Student: The target is a cytosolic protein, or one domain of it: MSHHKHRRSIVNRLARIEGHVRSIKEMAQQDRDCGDLLIQIAAVRKALDNTGKLILRDHLEGCVVEAIRSGNQEKVLGDLKDALDKFIR

The starting minibinder is: GLTEEEKAVEAFEQKLIREEIDDIYTDAFLLAFEALVEAYRGEKVSQETLDKIESLKSQMKEVLENNGVDTEIYEKKMSTIDEMLAEIRKLQ

Where do they meet?

Tutor: On a helical site. The target's R13, R16, K53 and R57 offer positive charge, while its L60, V64, I68, V76 and L80 offer hydrophobic surface. The binder's first helix spans both regions, helped by its third. All structures and outcomes here are computed, not measured.

Student: The first trial mutates the binder: D to L at position 22, L to A at 36, R to M at 41. Keep or toss?

Tutor: Toss; predicted binding worsens sharply, with no reliable placement. Leucine cannot replace D22's salt bridges to target R13 and R57, and alanine probably falls short of target I68.

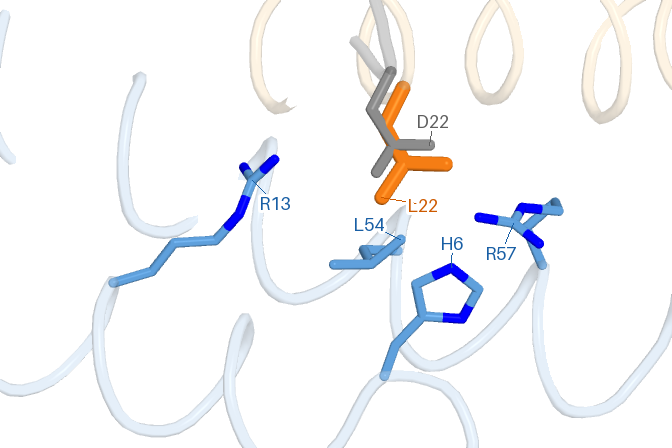
D to L at position 22 near target R13 and R57, with old side chains gray, new ones orange and target residues blue. These views use one predicted model apiece and draw its polar contacts as dashes; the text follows the consensus of the predictions, so the two can differ.

Student: Do E to N at position 19 and F to I at 33 weaken binding?

Tutor: Yes, in the prediction. Isoleucine retains contact with target L60, V64 and L80, but neutral asparagine loses the salt bridge to target R16, a plausible cause.

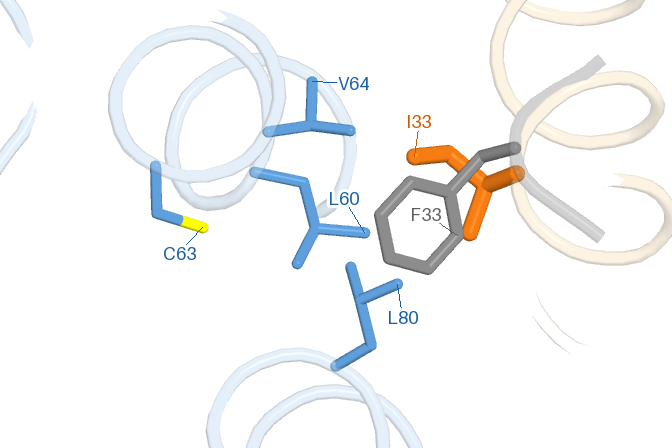
F to I at position 33, with target L60, V64 and L80.

Student: What do F to L at position 29 and F to W at 33 do to affinity?

Tutor: They lower predicted affinity greatly. Tryptophan additionally reaches target V65, but leucine gives up target L60 and V64, and binder Y25 lets go of target E61.

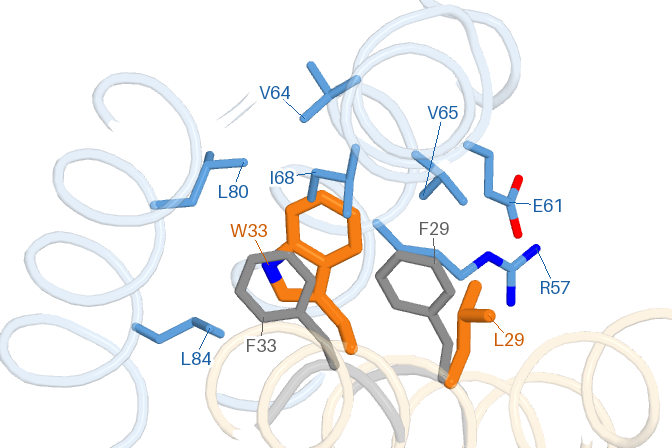
F to L at position 29 and F to W at 33, with target R57, E61, V64 and L80.

Student: What would you anticipate from K to E at position 15, D to Q at 22 and T to S at 26?

Tutor: A predicted improvement, making this the working design. Glutamate forms a salt bridge with target R16, which the like-charged lysine only grazed. Glutamine trades D22's salt bridges for a hydrogen bond to target R57, while serine keeps target K53 but loses R57. The charge reversal may outweigh those losses, though it is never tested alone.

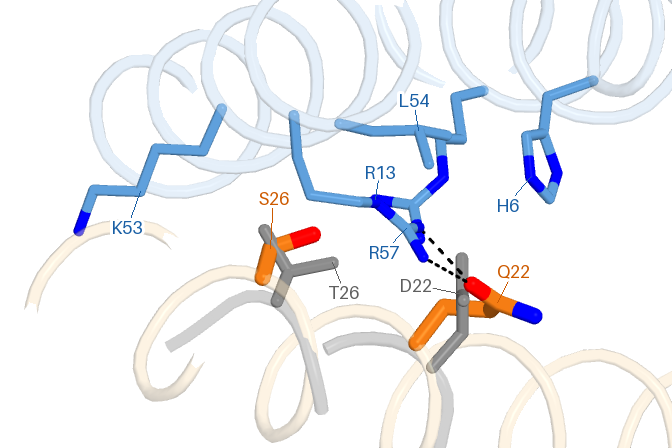
D to Q at position 22 and T to S at 26, with target R13, K53 and R57.

Student: Briefly, what is the expected effect of Y to A at position 25 and F to K at 29?

Tutor: Much weaker binding is expected. Alanine loses tyrosine's hydrogen bond to target E61. Lysine pairs with that glutamate, but abandons target L60 and V64 and brings positive charge near target R57.

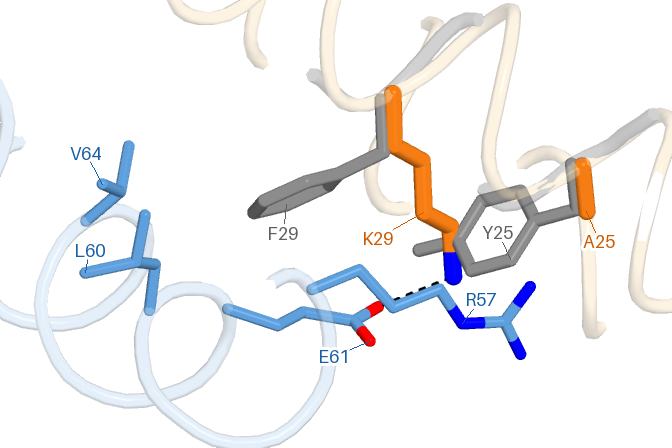
Y to A at position 25 and F to K at 29, with target R57, L60, E61 and V64.

Student: L to Q at position 30 and Y to L at 40: keep or toss?

Tutor: Toss; modelled binding falls steeply. Position 40 still meets target L77, but polar glutamine keeps only target K53, losing L56 and R57. Leucine probably suits their nonpolar portions better.

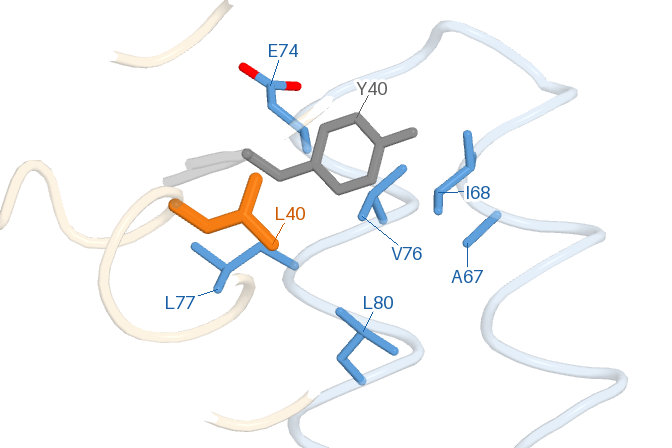
Y to L at position 40, with target V76 and L77.

Student: Do L to Y at position 16, F to V at 29 and V to Y at 37 weaken binding?

Tutor: Yes, severely, by prediction. Y16 finds no stable contact, Y37 loses target L77, and valine retains only target R57. Every replacement of binder F29 so far forfeits target L60 and V64, suggesting the ring's reach matters.

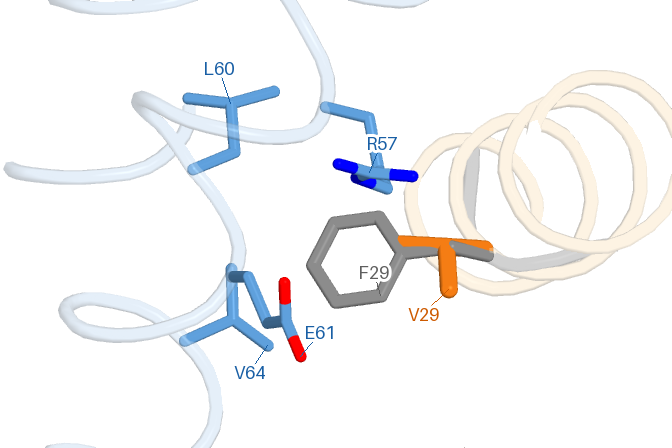
F to V at position 29, with target R57, L60 and V64.

Student: What do E to W at position 19, D to E at 23 and R to T at 41 do to affinity?

Tutor: Computed affinity plunges, and the pose becomes uncertain. The original residues form salt bridges with target R16, R13 and D82, respectively. Two replacements remove charge and the other lengthens an acid, so blame is hard to assign.

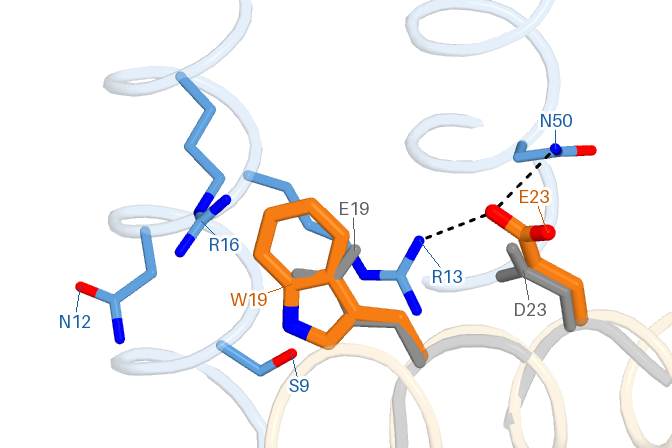
E to W at position 19 and D to E at 23, with target R13, R16 and N50.

Student: What would you anticipate from Q to D at position 22, L to Y at 30 and E to R at 34?

Tutor: A predicted decline. Aspartate recovers its salt bridges, tyrosine hydrogen-bonds to the target backbone at K53 and R57, and arginine pairs with target D85. However, position 30 loses target L56 and binder F33 loses target L60. The bulkier tyrosine may disturb the fit.

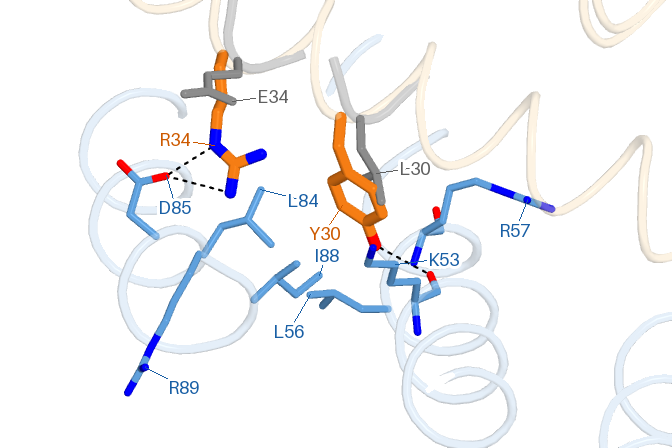
L to Y at position 30 and E to R at 34, with target K53, L56, R57 and D85.

Student: And the expected effect of D to T at position 23 and M to R at 84?

Tutor: Binding is expected to diminish greatly, with no trustworthy pose. Threonine removes the charge paired with target R13, at a position that also hydrogen-bonds to target N50. Arginine introduces charge where methionine rests against hydrophobic target V64. Either could hurt.

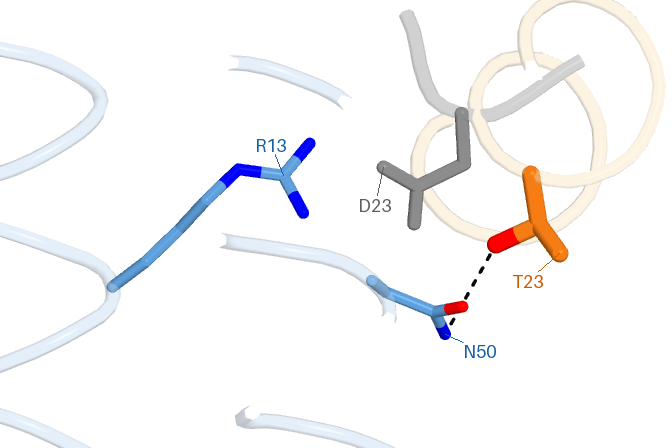
D to T at position 23, with target R13 and N50.

Student: F to Y at position 33 and E to L at 83: keep or toss?

Tutor: Keep; predicted binding improves, and this becomes the working design. Tyrosine preserves contact with target L60, V64 and L80 and adds a hydrogen bond to the backbone of target V76. Leucine, on the third helix, exchanges a salt bridge with target R69 for hydrophobic contact with target V65 and I68. Both plausibly contribute.

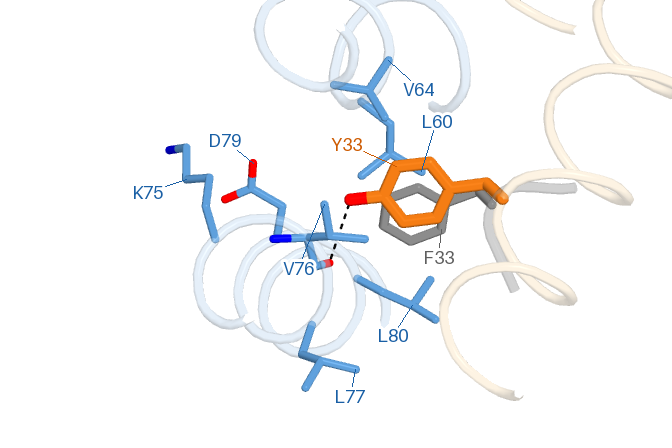
F to Y at position 33, with target L60, V64, V76 and L80.

Student: Do L to R at position 30, Y to F at 33 and V to E at 37 weaken binding?

Tutor: Yes, drastically in the prediction, which yields no dependable complex. Arginine likely repels target K53 and R57, phenylalanine lacks the hydroxyl, and glutamate puts charge where valine touched target L77 and L80.

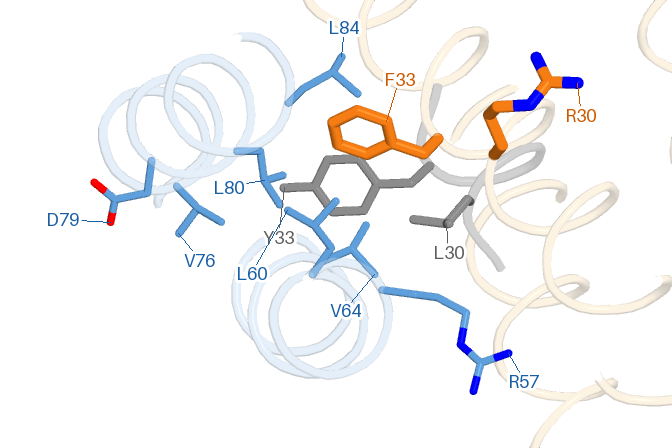
L to R at position 30 and Y to F at 33, with target R57, L60, V76 and L80.

Student: What do E to N at position 19 and L to F at 30 do to affinity?

Tutor: They cut predicted affinity sharply. Asparagine loses the salt bridge to target R16 and a backbone hydrogen bond with target R13. Phenylalanine touches the same residues as leucine, so the contacts reveal no cost there.

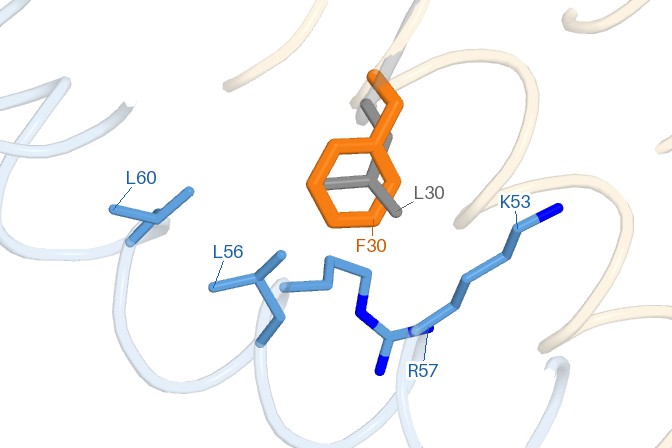
L to F at position 30, with target K53, L56 and R57.

Student: What would you anticipate from that same pair plus Y to F at position 33?

Tutor: Another large predicted decline from the working design. Position 33 loses target L60 and V76, hydrogen bond included, but the pair already fares badly, so this says little about the hydroxyl.

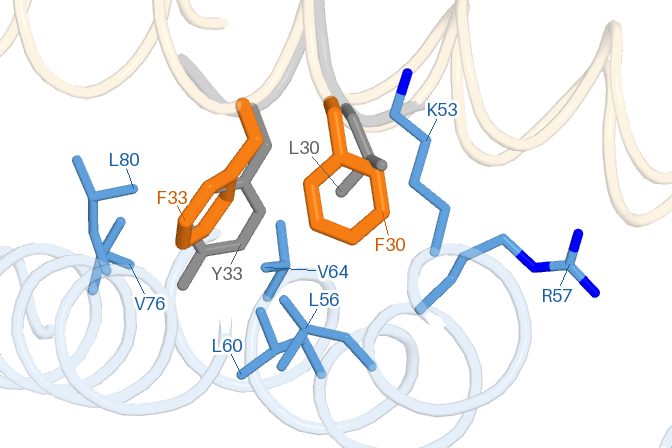
L to F at position 30 and Y to F at 33, with target K53, R57, L60 and V76.

Student: What is the expected effect of L to Y at position 16, Y to L at 40 and L to Y at 83?

Tutor: A large expected loss of binding. Y16 again has no lasting partner, L40 surrenders target Q73 and V76, and Y83 swaps target V65 for V64. Binder Y33 also loses its hydrogen bond, hinting at a shifted fit.

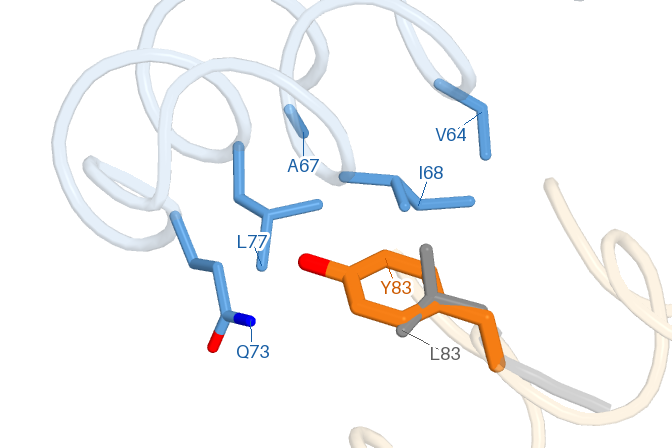
L to Y at position 83, with the old binder overlaid on the new pose, near target V64 and I68.

Student: E to Y at position 15, Q to L at 22 and Y to I at 33: keep or toss?

Tutor: Toss; computed binding is far worse. Y15's hydrogen bond goes to target R16 instead of N12, leucine forfeits glutamine's hydrogen bonds to target S9 and R13, and isoleucine loses target L60 and V76. Binder E19 also leaves target R16 for R13.

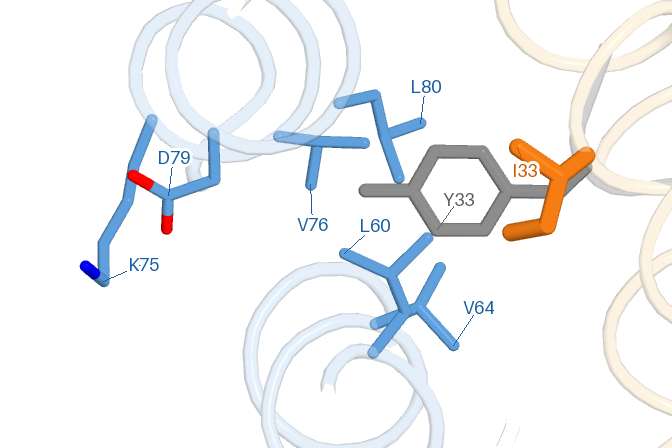
Y to I at position 33, with target L60, V64, V76 and L80.

Student: Which design comes out best?

Tutor: The one carrying E15, Q22, S26, Y33 and L83, with a confidently modelled interface and better predicted binding than the start: GLTEEEKAVEAFEQELIREEIQDIYSDAFLLAYEALVEAYRGEKVSQETLDKIESLKSQMKEVLENNGVDTEIYEKKMSTIDLMLAEIRKLQ

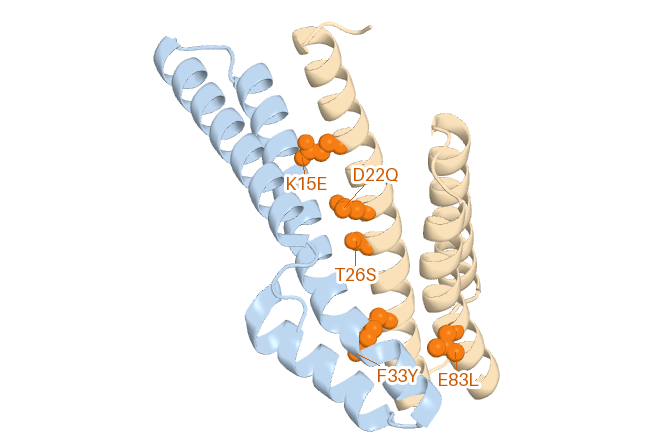
The final complex, with the target pale blue, the binder pale orange and side chains differing from the start as orange spheres.

Student: So what does this target want?

Tutor: Mutations come in groups, so individual roles are inferred. The predictions favor acidic binder residues at 19, 23 and 27, facing target R16, R13 and K53, with polar partners at 15, 22 and 26. Further along, they favor binder Y25 against target E61, F29 reaching target L60 and V64, leucine at 30, and Y33 bonding to target V76's backbone. Binder L36, V37, Y40, L83 and M84 cover the remaining hydrophobic surface. They disfavor neutralizing binder positions 19 or 23, shrinking the aromatics, enlarging position 30, and placing charge against the hydrophobic patch.